Nanobody replacements against a Neisseriales MOSC domain-containing protein

The starting design is a 121-residue nanobody (VHH) modelled against a MOSC domain-containing protein from Neisseriales, possibly a single domain of it. All structures and binding outcomes here are computed, and none has been checked by experiment.

Target sequence: MPMLTALYRYPVKSAHGDALAHCRVDARGLPDDRSWMVADPDGRFITGRECPQLVTVAATVDEAGLHVAAPGREPLTVSRAAFTEPHPAVVWRDGFEAWHGPHAADDWFSDFLDRPVRLMHTGDTRRRVSAFPDIPLSFADGFPLLLIGDASRRQLEHWVGRPLEMARFRPNLVIDGADAFAEDGWKRLRIGEVELELVRPCERCVFTTIDPDTGVRSADGEPLRTLARYRRGERGVLFGQNALVRRGGMLTVGSAVEVLKAA

Starting nanobody: EVQLVESGGGLVQPGGSLRLSCAASGSLSNYILKAWYRQAPGKGRELVAGIDNRGETPYADSVKGRFTISRDNAKNTLYLQMNSLRPEDTAVYYCAFFQENRRRYIPSIYWGQGTLVTVSS

Structure prediction before any mutation:
């Protein structure tokens, strides 16, 4: 029986992930996942490839709001309520209304990145998953959840020939106890009361070559180079499965994963 | 690497109470989750109750108001007080501790061997 072995949230897009023991999910995915984004003054997403040091920013959330920290800098806390000023935002080619306001947050990230930026919040997002227009979307690229099997990472690690961190792939859910790449055949899962639909393989890019602790790109282009050899699909290089929440509820690490439908 | 030993299971009548204990070989500190799970025959393992590193105590809906998780840090022991027991609570109960692994983003999970709880007349 496969098991949910890990949960991760990424409150700030492209920043370091936050490990969770349990989390309630709904159609938006994990609460506060990719709910903040560092943007240029025009509201355009600044990619982690462009500013790879963003992976070193630790981002967590609680009832007080967003907490960010980085080496050698004073930590910052900002409340969700402080983001009161509407502003256009752009993620890739997708334009929508988002929110900003806290100058302290803008200053913190501008100093960290050594360029003028703004911290933006999704608020009550009008963004939607392209192929599923009833599903709200955060600043995530295209889907509310990413699921990866740890056996898939172990197989990729074997092909690459050296240790390979799951954090490079930024999953929300990690499953173990299934064969490598078994998630590619799953269509519907139940985890406790939660039901997930796996809807699209995740396309991977050069961001996977960035060390999640240091922000340094690998000199040999791994793991993307190996993924391109073994995992090329119709739409690119594939690793992991994008998912929708079809029935919300509490996810807790250690819960059994039931495969309800497979290809 | 912690070792966990459950105790306190047994046969009890519906409406009765039991207190389960999970003795740990080391400190309860620095685990992202310390929890009780149960597995009924022919079913998957499910969360019953937990205490996370932020002090939150998630409970399964089926046990809310009847079960209480607690800990004694001085004795390195996690407890589950089970009141108003029902036949559907019959299961093997497991203690589990989840240790964060920051390099792989995958917790190390330490399981006890389990203690059987049977609720029947």
């Amino acid at each position: 029986m496969p098991m949910l072995t890990a949960l991760y949230r990424y409150p700030v897009k492209s920043a370091h992930g936050d490990a969770l023991a349990h989390c309630r999910v709904d159609a938006r995915g994990l609460p506060d996942d990719r709910s903040w984004m560092v943007a240029d003054p025009d509201g355009r997403f600044i990619t982690g490839r462009e500013c790879p040091q963003l992976v070193t920013v630790a981002a967590t959330v609680d009832e007080a709001g967003l907490h960010v920290a980085a080496p050698g800098r004073e930590p910052l806390t900002v409340s969700r309520a402080a983001f009161t000023e509407p502003h256009p935002a752009v993620v890739w080619r997708d334009g929508f209304e988002a929110w900003h306001g806290p100058h302290a947050a803008d200053d913190w990230f501008s100093d960290f990145l050594d360029r003028p930026v703004r911290l933006m919040h999704t608020g009550d997002t009008r963004r939607r998953v392209s192929a599923f227009p009833d599903i709200p979307l955060s600043f995530a690229d295209g889907f509310p959840l990413l699921l990866i099997g740890d056996a898939s990472r172990r197989q990729l690690e074997h092909w690459v020939g050296r240790p390979l961190e799951m954090a490079r792939f930024r999953p929300n859910l990690v499953i173990d106890g299934a064969d490598a790449f078994a998630e590619d055949g799953w269509k519907r899962l139940r985890i406790g009361e939660v039901e997930l639909e796996l809807v699209r393989p995740c396309e991977r890019c050069v961001f996977t070559t960035i060390d999640p602790d240091t922000g340094v790109r690998s000199a040999d282009g791994e793991p993307l180079r190996t993924l391109a050899r073994y995992r090329r699909g119709e739409r690119g290089v594939l690793f992991g499965q994008n998912a929708l929440v079809r029935r919300g509820g509490m996810l807790t690490v250690g819960s059994a994963v039931e495969v309800l439908k497979a290809a | 690497e912690v070792q966990l030993v459950e105790s306190g299971g047994g046969l009890v009548q519906p409406g009765g109470s039991l207190r389960l204990s999970c003795a740990a070989s080391g400190s309860l500190s620095n685990y992202i989750l310390k929890a009780w799970y149960r597995q009924a025959p022919g079913k998957g393992r499910e969360l019953v109750a937990g205490i996370d590193n932020r002090g939150e105590t998630p409970y399964a809906d089926s046990v809310k108001g009847r079960f209480t998780i607690s800990r004694d840090n001085a004795k390195n022991t996690l407890y589950l007080q089970m009141n108003s027991l029902r036949p559907e609570d019959t299961a093997v109960y497991y203690c589990a501790f989840f240790q964060e692994n920051r390099r792989r983003y995958i917790p190390s999970i330490y399981w006890g061997q389990g203690t059987l709880v049977t609720v029947s007349s």

Numbering runs sequentially along each chain, without an antibody scheme. The binder's CDR1 lies against the target's A19–A21 loop, and CDR2 meets target H22 and D18. Framework Y37 and L47, with CDR3 F98, cover target T252–G254, while more of CDR3 reaches target T5, Y8, D150 and A167. Each mutant is compared with the parent sequence, the best design so far.

Mutant 1. I106M replaces a CDR3 isoleucine that packs against target D150 and V174. Note on I106M: predicted binding goes down sharply. No reliable pose emerges. Flexible methionine may fill this spot less well than branched isoleucine.

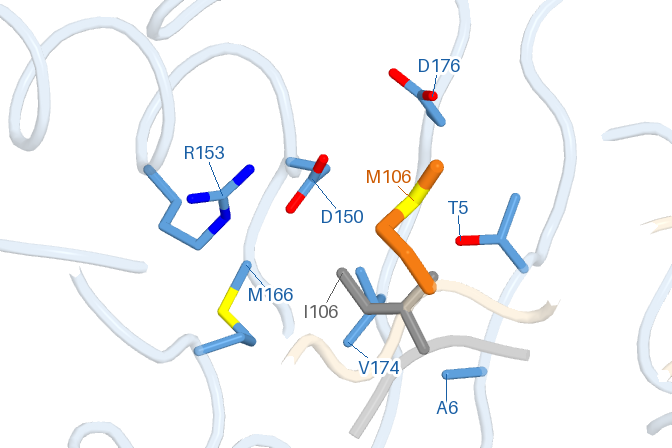
I106M near target D150, R153 and V174, with the old side chain gray, the new one orange and target residues blue. In every panel, a dashed line is a polar contact in that particular model; the text goes by what most predictions agree on, which may be fewer bonds.

Mutant 2. L33I changes a CDR1 leucine resting on target A21. With L33I introduced, predicted affinity falls steeply, and the placement becomes uncertain. Branching next to the backbone may fit poorly here.

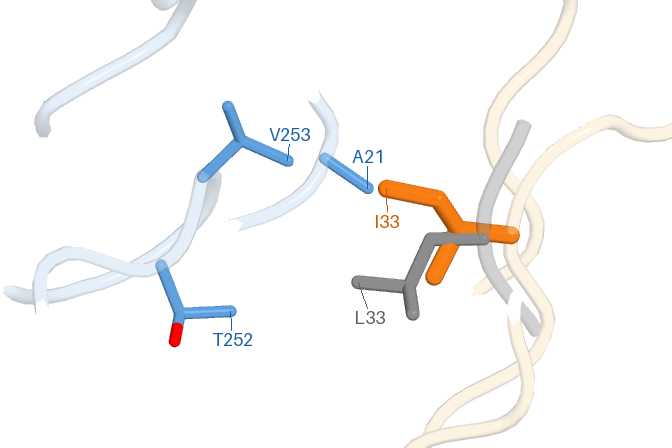
L33I laid onto the earlier pose, with target A21, T252 and V253.

Mutant 3. I32V shortens the CDR1 residue lying along target A19, L20 and A21. Once I32V is introduced, the nanobody is predicted to be a much weaker binder. It has no dependable pose, perhaps because valine is too short to cover the loop.

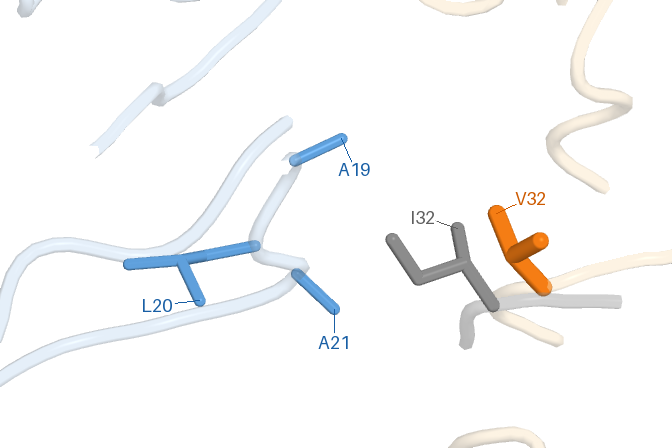
I32V beside target A19, L20 and A21.

Mutant 4. D52E, R54H and F98D come together. In CDR2, D52 hydrogen-bonds to target H22, and R54 forms a salt bridge with target D18 while sitting near the like-charged R9. F98 packs on target V253 and G254. Note on this trio: predicted binding drops sharply, with no settled pose. A carboxylate against nonpolar V253 is a plausible cost, but the effects cannot be separated.

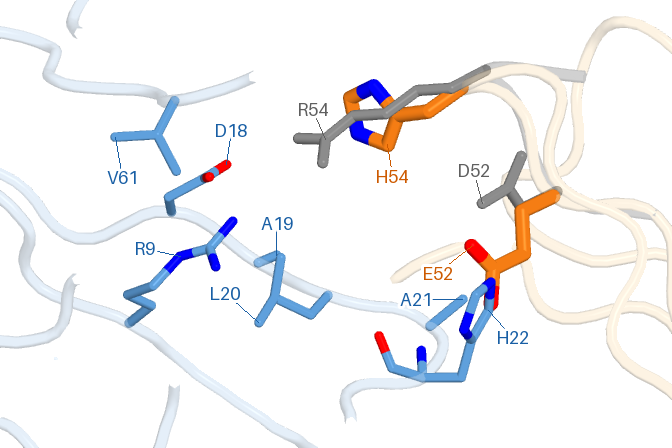
R54H and D52E laid onto the earlier pose, with target R9, D18 and H22.

Mutant 5. R54L removes the charge facing target D18 and R9. With R54L introduced, predicted affinity falls a long way, and no trustworthy pose remains. Leucine may be ill suited to such charged surroundings.

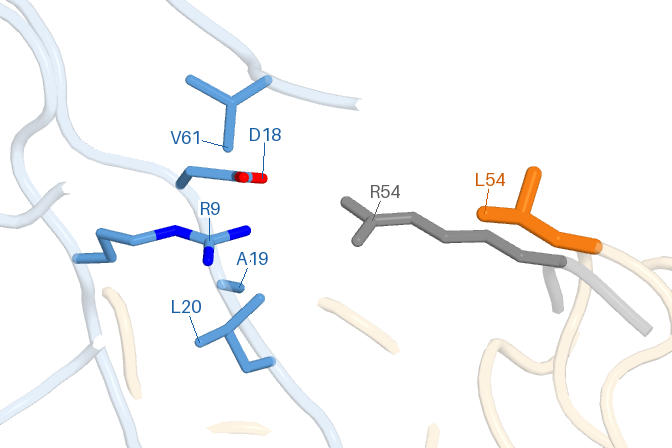
R54L near target R9 and D18.

Mutant 6. R54L is combined with I106E and I109F. R54 pairs with target D18, I106 touches target D150 and V174, and CDR3 I109 only grazes target M3. Once these are introduced, the model gives a far weaker binder that it cannot place reliably. R54L alone already does that, so little can be learned about the other replacements.

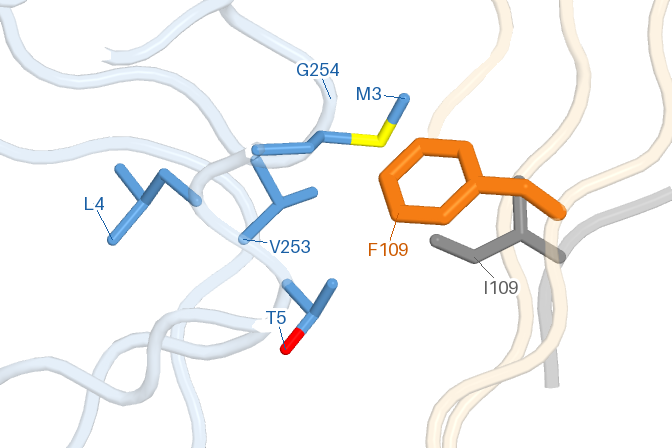
I109F near target M3, T5 and V253.

Mutant 7. P58V, Y105S and P107V alter a CDR2 proline against target H22, a CDR3 tyrosine against target Y8 and A167, and a CDR3 proline against target T5. Note on this set: predicted binding goes down heavily, and the pose is unresolved. Lost rigidity or lost packing could be responsible, with no single replacement isolated.

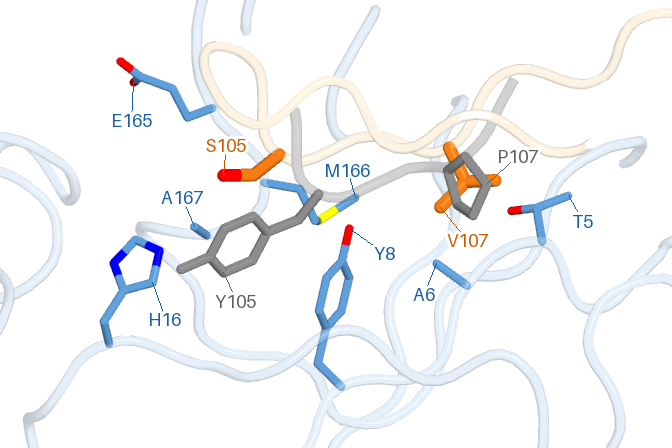
Y105S and P107V near target T5, Y8 and A167.

Mutant 8. R54Y, R103N and R104K replace three arginines. R54 pairs with target D18. In CDR3, R103 brushes target E165, and R104 pairs with target E157 close to the like-charged R153. With these introduced, predicted affinity falls sharply, leaving no convincing pose. Altered charge pairing may contribute, though the cause is unclear.

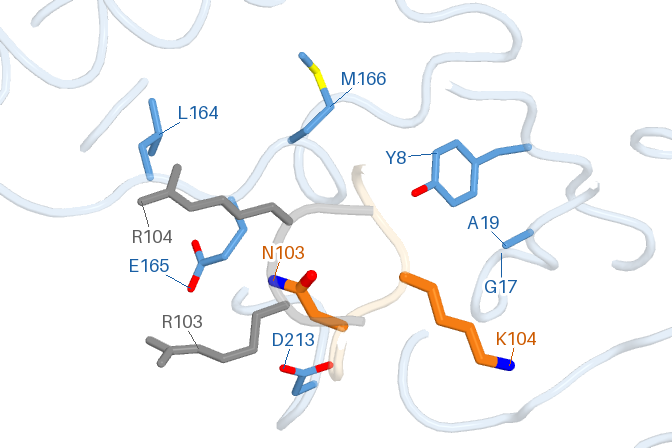
R104K and R103N laid onto the earlier pose, with target E165, M166 and D213.

Mutant 9. I109Q puts an amide where isoleucine makes only glancing contact with target M3. Once I109Q is introduced, the nanobody becomes a tighter binder in the model, and this is the new parent sequence. Q109 packs against M3, possibly helped by its longer reach. Binder Y105 gains a hydrogen bond to target D213, while binder I32 leaves target A19 and binder R104 loses its salt bridge to target E157.

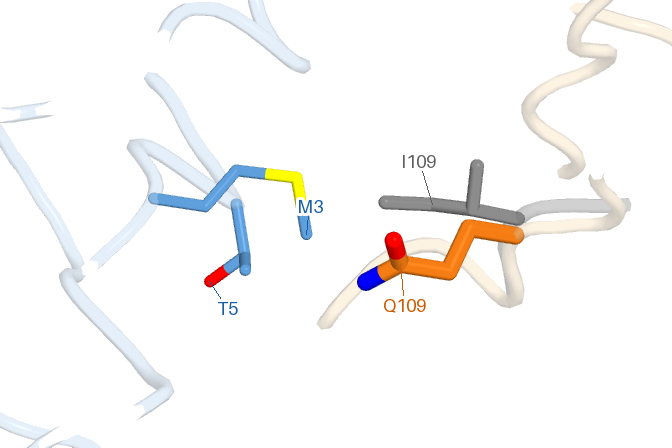
I109Q beside target M3 and T5.

Mutant 10. P58N replaces the proline against target H22. Note on P58N: predicted binding goes down sharply, and no reliable pose is found. Both mutants lacking this proline fare badly, suggesting that its ring supplies packing or backbone restraint.

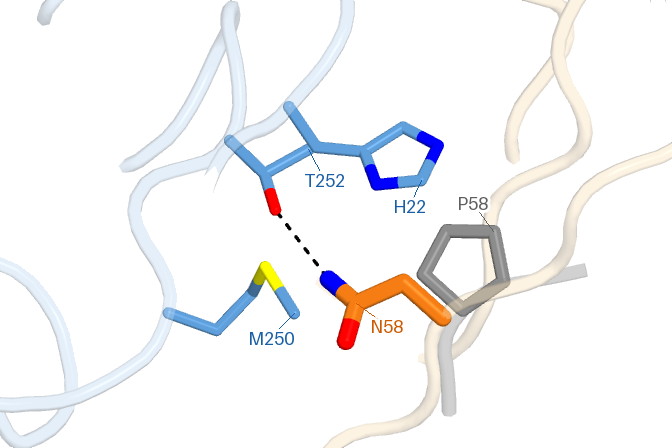
P58N near target H22, M250 and T252.

Mutant 11. I32L moves the branch point of a side chain that now touches only target A21. With I32L introduced, predicted affinity rises, and the replacement joins the parent sequence. L32 reaches both L20 and A21. Binder R103 gains salt bridges to target E165 and D213, while binder Y105 loses its hydrogen bond to D213. Given the valine result, bulk farther from the backbone seems to suit this loop.

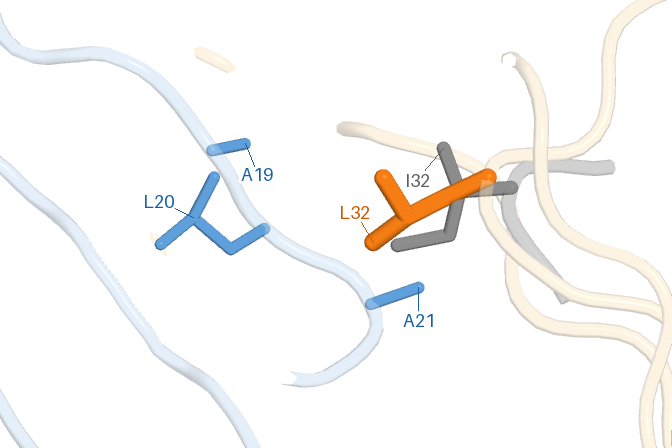
I32L beside target A19, L20 and A21.

Mutant 12. R54E reverses the charge next to target D18 and R9. Once R54E is introduced, the nanobody is predicted to be a weaker binder, so R54 stays. E54 holds no lasting target contact, perhaps because D18 repels it. Binder E56 loses a hydrogen bond to target H22, and binder Y105 picks up target G17.

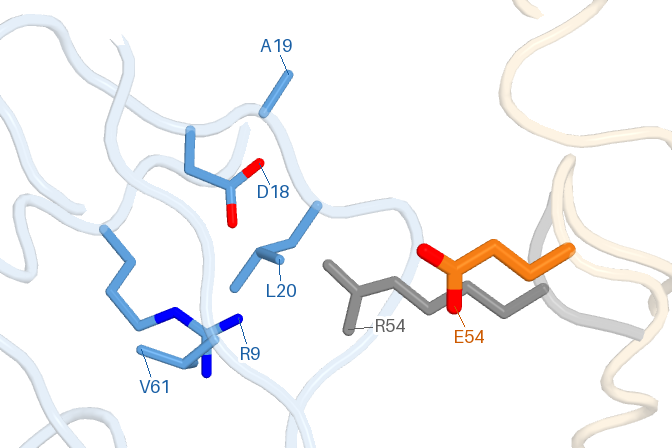
R54E near target R9 and D18.

Mutant 13. D52Y replaces the aspartate that packs against and hydrogen-bonds to target H22. Note on D52Y: predicted binding goes down greatly. The nanobody adopts a different pose, with Y52 against target P133 and D134 and hydrogen-bonded to the latter. The original site probably lacks room for a larger side chain.

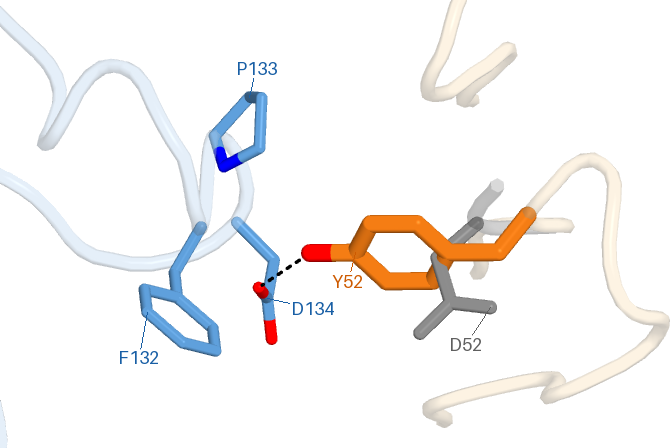
D52Y with the old binder laid onto the new pose, near target F132, P133 and D134.

Mutant 14. L32M changes the leucine on target L20 and A21. With L32M introduced, predicted affinity holds about steady, and the parent sequence keeps leucine. M32 extends to A19 as well, and binder Y105 regains its bond to target D213. Losses may offset this: binder E56, E100 and R103 give up contacts with target H22, A19 and E165, respectively.

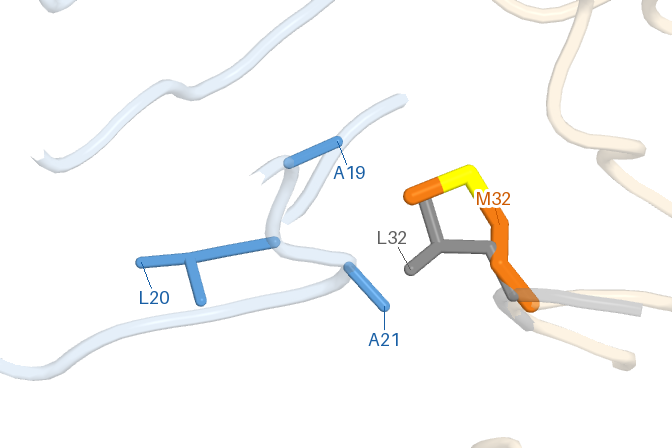
L32M beside target A19, L20 and A21.

Mutant 15. L33F, Y105G and P107V come together. L33 touches target A21, and P107 now rests on target A6. Y105 packs against target Y8, Y10, M166 and A167 and hydrogen-bonds to the G17 backbone. Once these are introduced, the predicted result is a tighter binder, and all enter the parent sequence. F33 spans target A21, T252 and V253, G105 makes backbone-to-backbone hydrogen bonds with M166 and A167, and V107 covers A6 and Y8. Binder R54 and E56 lose their bonds to target D18 and H22, while binder D61 no longer sits near the like-charged target E193. Glycine may let CDR3 approach the target helix while phenylalanine joins neighbouring patches, but the credit cannot be divided.

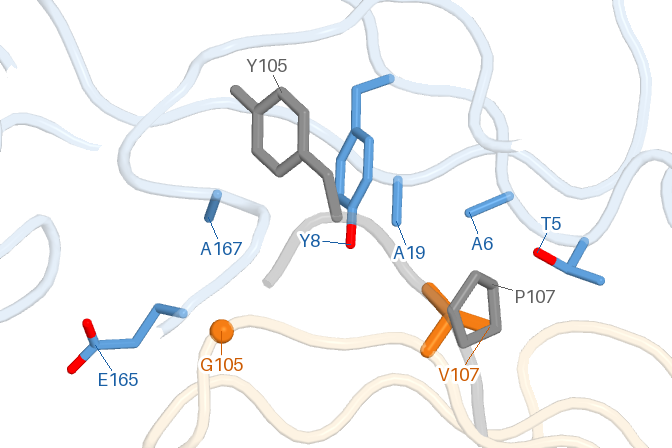
Y105G and P107V with the old binder laid onto the new pose, near target A6, Y8 and A167.

Mutant 16. F33L, D52E and E100R alter the ring on target A21, T252 and V253, the aspartate bonded to target H22, and a CDR3 glutamate against target A19. Note on this combination: predicted binding goes down sharply, so the parent sequence stands. No dependable pose forms. Reduced packing, a longer acid and a reversed charge could each contribute.

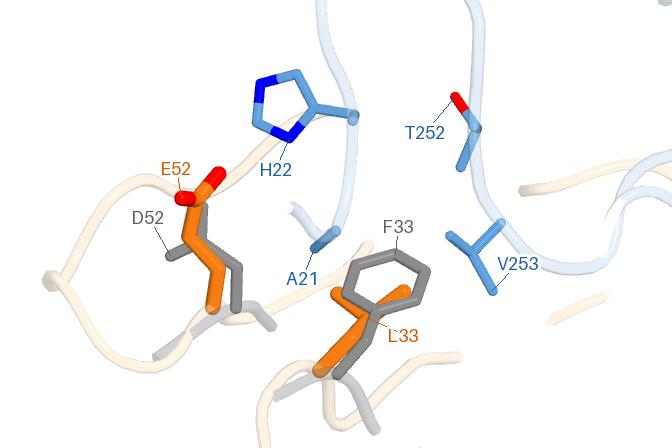
F33L and D52E near target A21, H22, T252 and V253.

The best design overall is mutant 15, carrying I32L, L33F, Y105G, P107V and I109Q. Its interface is modelled with confidence, and its predicted binding is far better than that of the start.

Final nanobody: EVQLVESGGGLVQPGGSLRLSCAASGSLSNYLFKAWYRQAPGKGRELVAGIDNRGETPYADSVKGRFTISRDNAKNTLYLQMNSLRPEDTAVYYCAFFQENRRRGIVSQYWGQGTLVTVSS

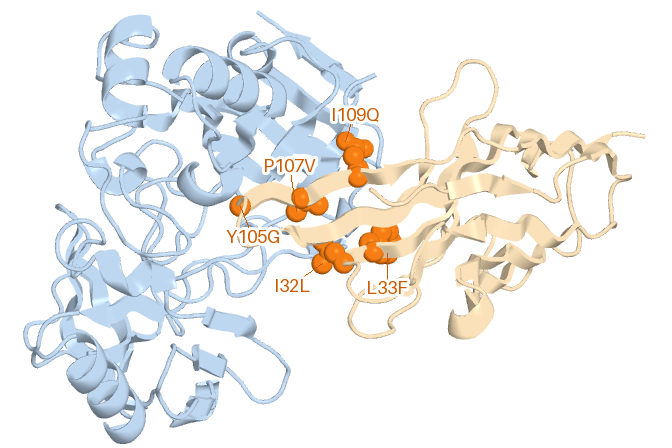
The final complex, with the target pale blue, the binder pale orange and side chains that differ from the start as orange spheres.

For this target, the predictions favor nonpolar coverage of the A19–A21 loop and the T252–G254 stretch. Binder position 32 suits leucine or methionine, and the best design has phenylalanine at 33, supported by Y37, L47 and F98. Binder Y37 and R45 also hydrogen-bond to the backbone of target V253 and A256. Target H22 is best met by the compact binder residues D52 and P58.

In CDR3, the favored arrangement has G105 bonded to the backbone of target M166 and A167, I106 against target R153, and V107 over target A6 and Y8, although G105 and V107 succeed only as part of a combination. Glutamine is preferred to isoleucine at 109, and arginine remains the safest choice at 54 even though its salt bridge is absent at the end. The predictions argue against valine at 32, isoleucine at 33, larger residues at 52, leucine or glutamate at 54, loss of proline at 58 and methionine at 106.